Mutating a minibinder against RNA pyrophosphohydrolase

The target is bacterial RNA pyrophosphohydrolase: MQIKDQTVMGVVLSDTRDKVLLIQRRDVPVWTLVGGGIEKDESLENAIIRELCEETGYTTKVIKKIGEYTPVNKLTKYTHLYECKILSGEPTLSDETRKINFFDINNLPKLLPPPYPEWIHDGLKNEKTLIKRNLKSVNYYTLIKNLFLHPILVVRFLLTKIGLTINS

The starting minibinder is: LLELLFERFVERVKPLRRPFVREEFERRRERRVRRAIAEGRPPYYYYEEDAEEEEAELKLDPEDMFIIKILFLVLVYAVGRAAQ

Co-folded model of the target and the binder:
Amino acid sequence: MQIKDQTVMGVVLSDTRDKVLLIQRRDVPVWTLVGGGIEKDESLENAIIRELCEETGYTTKVIKKIGEYTPVNKLTKYTHLYECKILSGEPTLSDETRKINFFDINNLPKLLPPPYPEWIHDGLKNEKTLIKRNLKSVNYYTLIKNLFLHPILVVRFLLTKIGLTINS
Amino acid sequence: LLELLFERFVERVKPLRRPFVREEFERRRERRVRRAIAEGRPPYYYYEEDAEEEEAELKLDPEDMFIIKILFLVLVYAVGRAAQ
């Protein structure tokens, strides 16, 4: 499996584990975890630390690997999910990030699409064994159902998937 | 009739992708250049790999075509609603 087909994602929890760090994207203004691609000759842990710094301005460390998730379509990629902790820094927006915020795990934002709630829940379990699962929550059936609720966001999401990104 | 309109829609979408893909690869190049400078390495060694990846990103695979078909059908529906 090639590096371009893989991503890393970070679950950054507060010290009391009651809040999670989320960002709002500029291309599709929904809330997500911080993550991104892996650069050539870059370890997975360095990739998520780098992405957190680039997207949020925070310097972080990896606490543990939560899991690996296999995509069932083109809507997601093979994902390495890590729990991370903030060491230092101040929140700094990027040209890809509209907002940065910590959300109470019991009051997550409504525009938090699959699979992010699932991934946050997996991180909160704090299990010792690596989770391995297919990402069935991200599929075209659910996407089409959301067309009636959020048609503009779904259209922007699909445009991004074929390379026509519209930032706002 | 819809198949012909879809083929024309695809031909309109293809050239629109070019500048967006180009911009994404320019952002990747900028990050790589900054990283190479910070590490004391010459930055120009990555340009040939970028050209190959950019070309591959422009190709439309079958799932890309499925996504474009969904977008086309949404457009047809929206136009039909606006026409009534």
């Amino acid at each position: 499996m090639q590096i371009k087909d893989q991503t890393v994602m970070g679950v950054v929890l507060s010290d009391t584990r009651d809040k999670v760090l989320l960002i709002q994207r500029r291309d599709v203004p929904v809330w997500t975890l911080v993550g991104g691609g892996i650069e050539k000759d870059e370890s997975l842990e360095n990739a998520i630390i780098r992405e957190l710094c680039e997207e949020t301005g925070y310097t972080t460390k990896v606490i543990k690997k939560i899991g690996e998730y296999t995509p069932v379509n083109k809507l997601t990629k093979y994902t390495h999910l890590y729990e991370c902790k903030i060491l230092s820094g101040e929140p700094t927006l990027s040209d890809e990030t509209r907002k940065i915020n910590f959300f109470d795990i019991n009051n997550l934002p409504k525009l938090l699409p699959p699979p992010y709630p699932e991934w946050i829940h997996d991180g909160l379990k704090n299990e010792k064994t690596l989770i391995k699962r297919n990402l069935k929550s991200v599929n075209y059936y659910t996407l089409i159902k959301n067309l009636f609720l959020h048609p503009i966001l779904v259209v922007r999401f699909l445009l991004t998937k074929i390379g026509l990104t519209i930032n706002s | 009739l819809l198949e012909l309109l879809f083929e024309r829609f695809v031909e309109r979408v293809k050239p629109l992708r070019r500048p967006f893909v180009r911009e994404e690869f320019e952002r990747r190049r900028e990050r790589r250049v900054r990283r190479a400078i910070a590490e004391g390495r010459p930055p120009y060694y990555y340009y040939e790999e970028d050209a190959e990846e950019e070309e591959a990103e422009l190709k439309l695979d079958p799932e890309d075509m499925f996504i474009i078909k969904i977008l086309f059908l949404v457009l047809v529906y929206a136009v039909g609603r606006a026409a009534q």

All structures and binding effects described here are computed predictions, not laboratory measurements.

1. Q: Is mutating the binder with Glu63Ala and Ile67Met predicted to strengthen or weaken binding? A: To weaken it greatly against the baseline, our best design so far, which for now is the starting sequence. There, Glu63 hydrogen-bonds to target Tyr140 and the backbone of target Lys74, while Ile67 rests against target Tyr140, Leu158 and Ile162. The variant has no reliable bound arrangement. Alanine's side chain cannot make those hydrogen bonds, though the flexible methionine may share the blame.

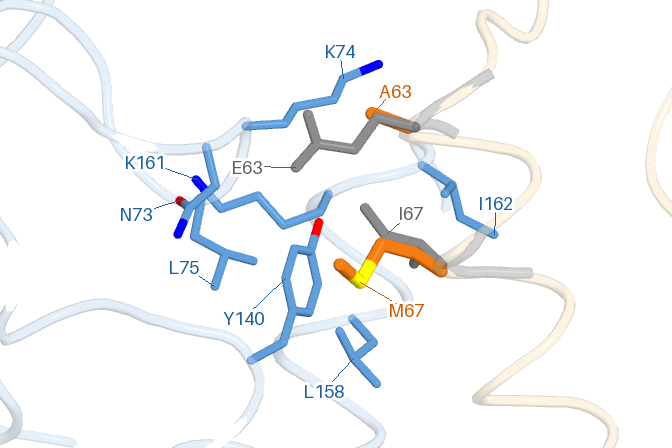
Ile67Met and Glu63Ala are overlaid on the baseline near target Lys74, Tyr140 and Ile162, with old side chains gray, new ones orange and target residues blue. Each close-up shows one of several predicted models, with close polar atoms joined by dashes; some don't hold up in repeat predictions, and the text doesn't count them.

2. Q: Does the Arg17Ala, Phe20Val, Glu63Ala, Phe66Tyr variant improve binding? A: No, a large regression is predicted, with no dependable pose. In the baseline, Arg17 hydrogen-bonds to the backbone of target Ile162, Phe20 covers target Leu164 and Thr165, and Phe66 meets target Tyr140. Removing the hydrogen-bonding groups of both Arg17 and Glu63 is a plausible cause.

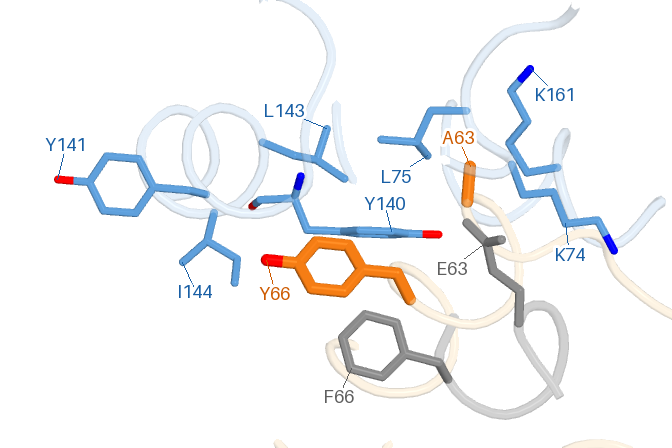
Glu63Ala and Phe66Tyr are overlaid on the baseline near target Lys74 and Tyr140.

3. Q: Verdict on Val13Ile, Leu16Arg, Val21Ile and Glu39Gln? A: Strongly detrimental in the prediction. Binder Val13, Leu16 and Val21 only graze the target stretch from Ile162 to Leu164, and binder Glu39 has no steady partner. Such slight contacts do not explain why the variant cannot be placed confidently.

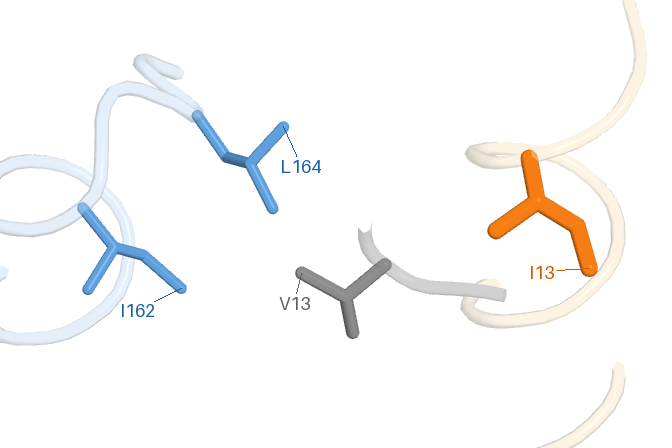
Val13Ile is overlaid on the baseline beside target Ile162 and Leu164.

4. Q: Would I regret ordering Arg31Asn with Val74Thr? A: Probably; predicted binding gets worse, and the pose becomes uncertain. Arg31 only skims target Glu39, Glu54 and Glu96, whereas Val74 sits against target Leu147. Threonine's hydroxyl may suit that greasy neighbor poorly, but neither mutation is tested alone.

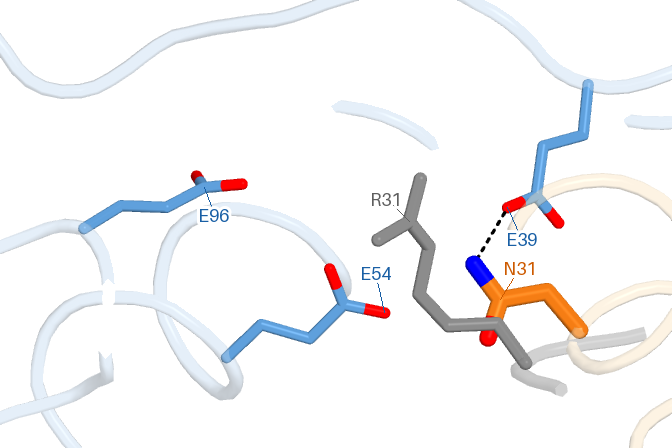
Arg31Asn is shown with target Glu39, Glu54 and Glu96.

5. Q: Can I order Val13Leu, Phe20Leu, Val21Ile and Pro62Glu without worrying about losing binding? A: Yes, predicted binding holds about steady, and the baseline stays. Leu13 now packs against target Leu164, while Leu20 keeps that partner but loses target Thr165. Ile21 only brushes target Gly163, Glu62 has no partner, and binder Glu53 newly touches target Lys4. Gains and losses may cancel.

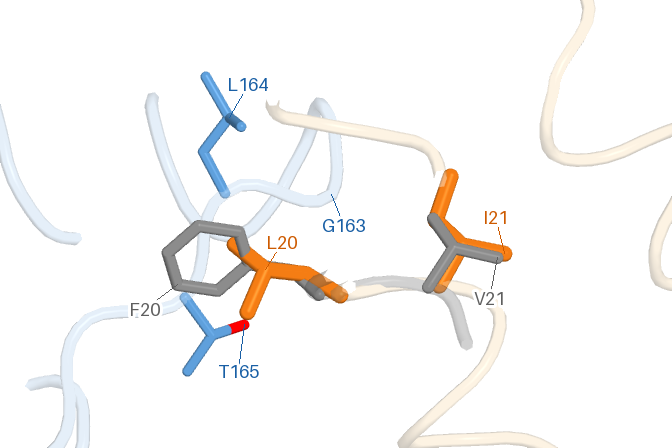
Phe20Leu and Val21Ile are shown with target Gly163, Leu164 and Thr165.

6. Q: Where does the Leu16Phe, Glu63Ile variant land relative to the baseline? A: Far below it in predicted binding, without a trustworthy pose. Leu16 hardly reaches target Leu164, so suspicion falls first on position 63, where isoleucine offers bulk but cannot replace glutamate's hydrogen bonds.

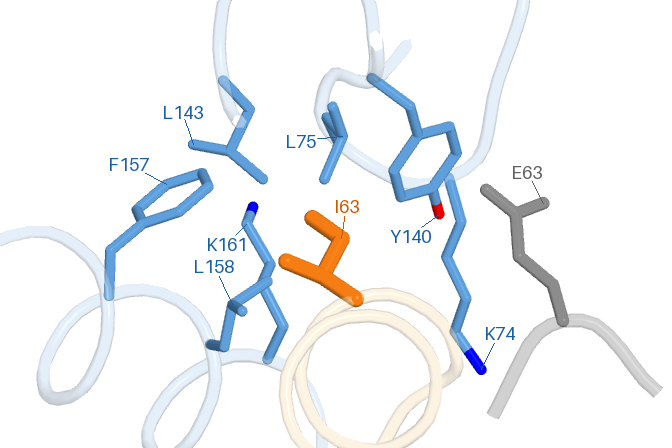
Glu63Ile is overlaid on the baseline near target Lys74 and Tyr140.

7. Q: Are Arg27Phe and Leu71Met predicted to strengthen or weaken binding? A: To weaken it sharply, leaving the placement unresolved. Arg27 only grazes target Asp95, but Leu71 nestles among target Val155, Leu158, Leu159 and Ile162. Methionine is also hydrophobic, so if that mutation is responsible, the patch probably prefers leucine's branched shape.

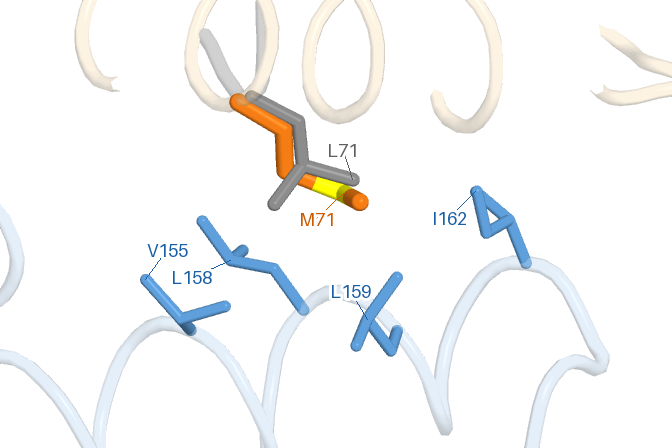
Leu71Met is overlaid on the baseline among target Val155, Leu158, Leu159 and Ile162.

8. Q: Does Leu16Trp with Arg35Lys represent an improvement? A: No, modelled binding regresses badly, and no convincing complex forms. Baseline Arg35 makes a salt bridge with target Glu39. Lysine keeps the charge but lacks arginine's reach and broad hydrogen-bonding tip; alternatively, tryptophan may be too bulky beside target Leu164.

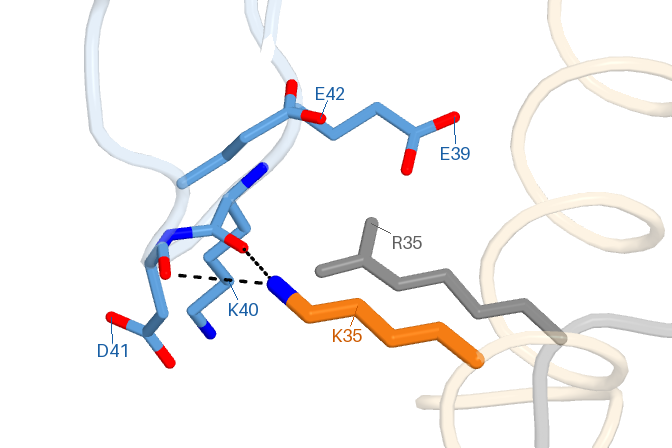
Arg35Lys is shown with target Glu39, Lys40, Asp41 and Glu42.

9. Q: Verdict on Phe66Asn and Val74Pro? A: Highly detrimental to computed binding, with no settled pose. The original side chains make nonpolar contact with target Tyr140 and Leu147, respectively. Asparagine gives up the aromatic ring, and proline may distort the binder's third helix, which carries much of the interface.

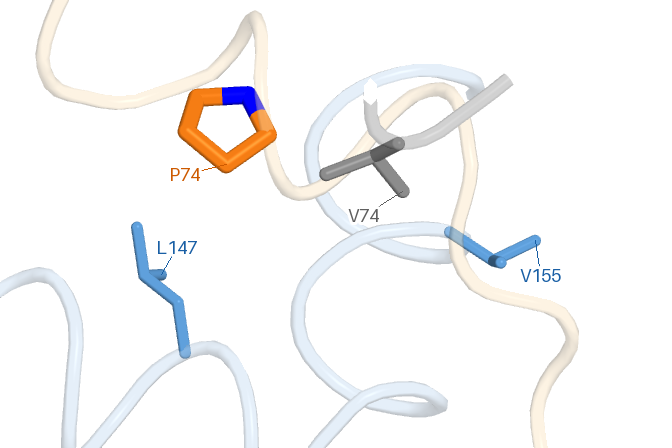
Val74Pro is shown with target Leu147 and Val155.

10. Q: Is Phe20Val with Arg31His something I'd regret ordering? A: Not really; predicted binding is about unchanged, so we keep the baseline. Val20 retains target Leu164 and Thr165 and adds target Gly163 and Ile166, while His31, like the arginine before it, makes only glancing contact. Position 20 apparently does not need a ring.

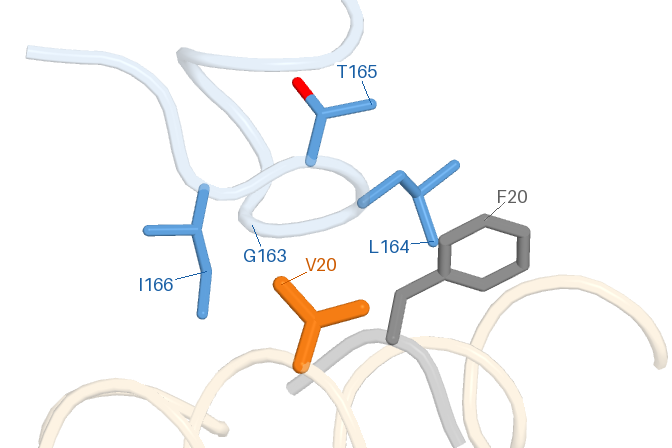
Phe20Val is shown with target Gly163, Leu164, Thr165 and Ile166.

11. Q: Can I order Arg28Lys, Val33Ile, Glu53Ala and Ala56Glu without fear of losing binding? A: Yes, binding is expected to improve, and all four enter the baseline. None of the old side chains holds the target steadily; of the new ones only Glu56 does, forming a salt bridge with target Lys4. That charge pair is a plausible explanation, though it is not tested separately.

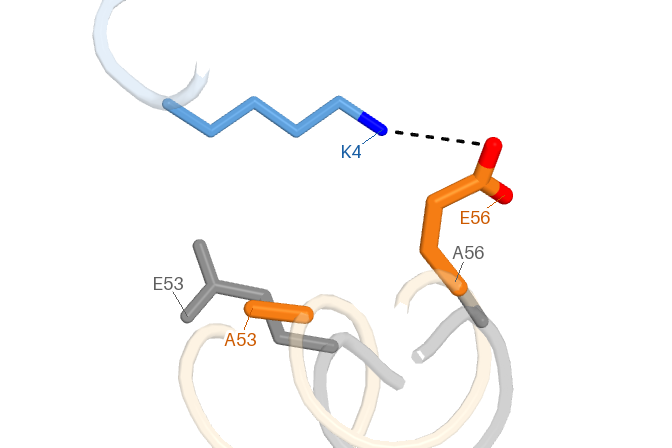
Ala56Glu and Glu53Ala are shown with target Lys4.

12. Q: Where does Leu1Gly with Val21Ile land relative to the baseline? A: Above it in predicted binding, so both are carried forward. Position 1 has no steady contact either way, but Ile21 packs against target Gly163, which valine scarcely reached. The extra carbon may help, although the same mutation gives no such packing in variant 5, so context seems to matter.

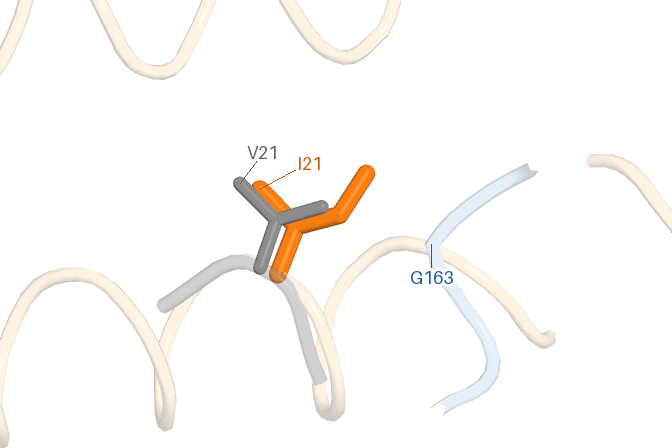
Val21Ile is shown beside target Gly163.

13. Q: Is the Leu16Arg, Phe20Met, Ile33Val, Lys59Ala variant predicted to strengthen or weaken binding? A: To weaken it severely, with no reliable placement. Of these residues, only Phe20 has firm contacts, with target Leu164 and Thr165, yet it has tolerated other hydrophobic replacements. Leu16Arg recurs from variant 3, making it a suspect, though its faint contact does not explain the loss.

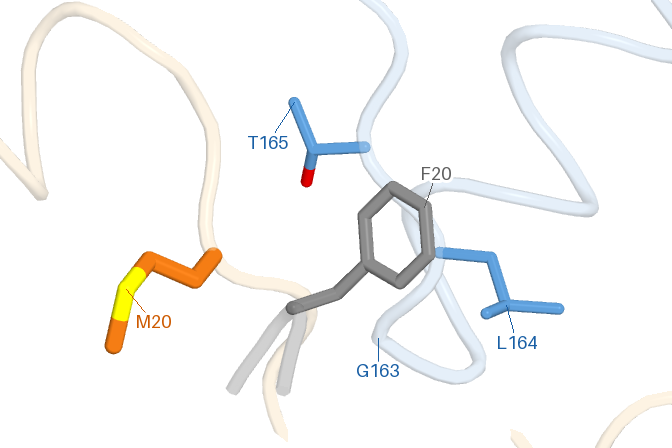
Phe20Met is overlaid on the baseline near target Gly163, Leu164 and Thr165.

14. Q: Do Glu63Gln, Ile68Leu, Ile70Val and Leu71Phe improve binding? A: No, the prediction is a steep regression and an uncertain pose. Baseline Ile68 touches target Ile162, Ile70 spans target Tyr140 and Leu158, and Leu71 fills the adjoining hydrophobic patch. Reshaping all three while removing Glu63's charge probably disturbs a close fit.

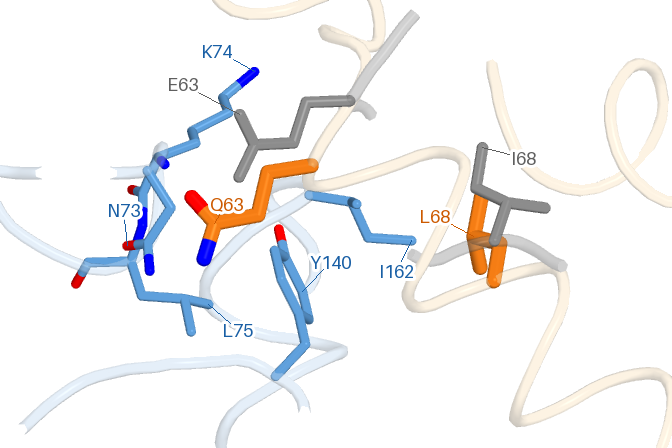
Glu63Gln and Ile68Leu are overlaid on the baseline near target Lys74, Tyr140 and Ile162.

15. Q: Verdict on Leu16Asn and Glu63Asn? A: Very detrimental to modelled binding, and no clear pose emerges. Baseline Glu63 lies against target Asn73, Lys74 and Tyr140, and the shorter, neutral asparagine may fail to reproduce its hydrogen bonds. Losing the nonpolar Leu16 near target Leu164 could also contribute.

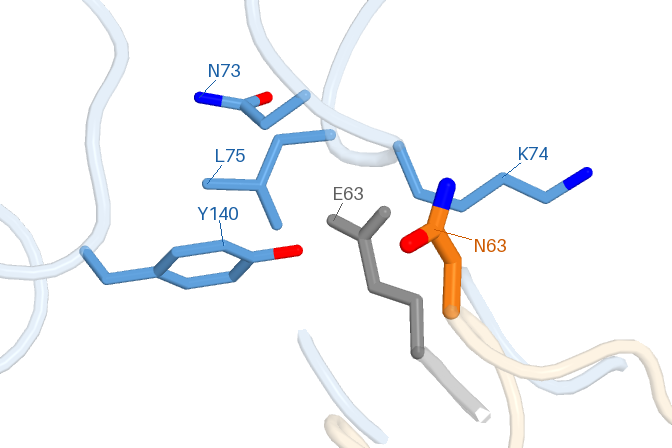
Glu63Asn is shown with target Asn73, Lys74 and Tyr140.

16. Q: Would I regret ordering Arg31Lys with Leu73Gly? A: Probably; binding is predicted to worsen. In the current baseline, Arg31 forms salt bridges with target Glu54 and Glu96, and lysine keeps only the latter. Position 73 has no steady target contact before or after, but glycine could loosen its helix.

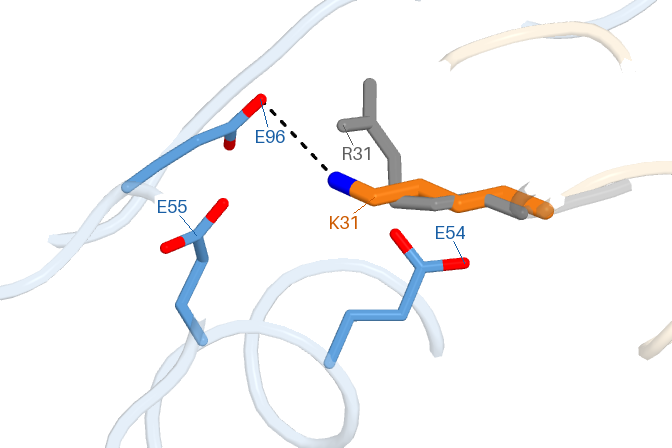
Arg31Lys is shown with target Glu54, Glu55 and Glu96.

17. Q: Can I order Val13Leu with Lys69Leu without worrying about binding? A: Yes, predicted binding improves, and this variant becomes the baseline. Leu13 settles against target Ile162 and Leu164, which valine only brushed, and binder Tyr46 and Glu49 gain packing against target Lys40. Position 69 has no steady partner either way. Leu13's longer reach may help, but it also appears in the neutral variant 5, so it cannot take sole credit.

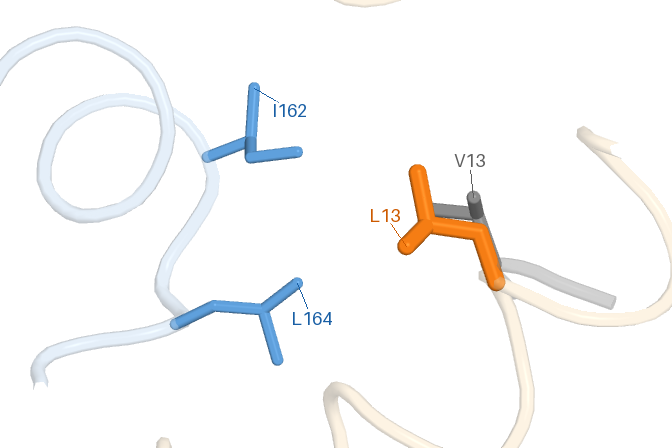
Val13Leu is shown with target Ile162 and Leu164.

The best design overall is variant 17, carrying Leu1Gly, Val13Leu, Val21Ile, Arg28Lys, Val33Ile, Glu53Ala, Ala56Glu and Lys69Leu. Its interface is confidently modelled, and its predicted binding is far better than the starting design's.

Its sequence is: GLELLFERFVERLKPLRRPFIREEFERKRERRIRRAIAEGRPPYYYYEEDAEAEEEELKLDPEDMFIILILFLVLVYAVGRAAQ

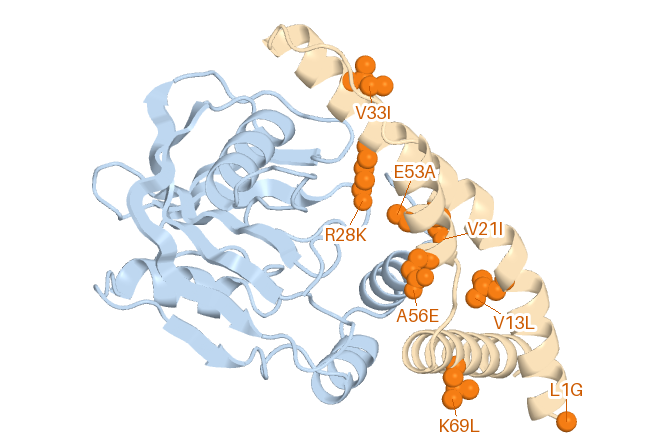
The final complex shows the target in pale blue, the binder in pale orange and side chains that differ from the start as orange spheres.

So what does this target want? The predictions favor a helix that presents Phe66 and the branched hydrophobic residues Ile67, Ile68, Ile70, Leu71 and Val74 to the target surface around Tyr140, Leu147, Leu158 and Ile162. Beside them, they favor glutamate at binder position 63, hydrogen-bonding to target Tyr140 and the Lys74 backbone. Along target Ile162 to Leu164, they favor binder Arg17 for its hydrogen bond to the backbone, Leu13 and Ile21 for packing, and a hydrophobic residue at 20, where phenylalanine, leucine and valine all appear acceptable.

Around this core, the preferred design matches charges: binder Asp61 and Asp64 with target Lys74, binder Glu49 with target Lys40, and binder Arg31 and Arg35 with the target's Glu96, Glu39 and Glu54. The bridge from binder Glu56 to target Lys4 is absent from the final interface, so it looks less essential.

The predictions argue against replacing binder Glu63, Leu71 or the lightly contacting Leu16, and against putting proline or glycine in the third helix or polar residues on its hydrophobic face. Because every variant combines mutations, these preferences for individual positions remain inferences.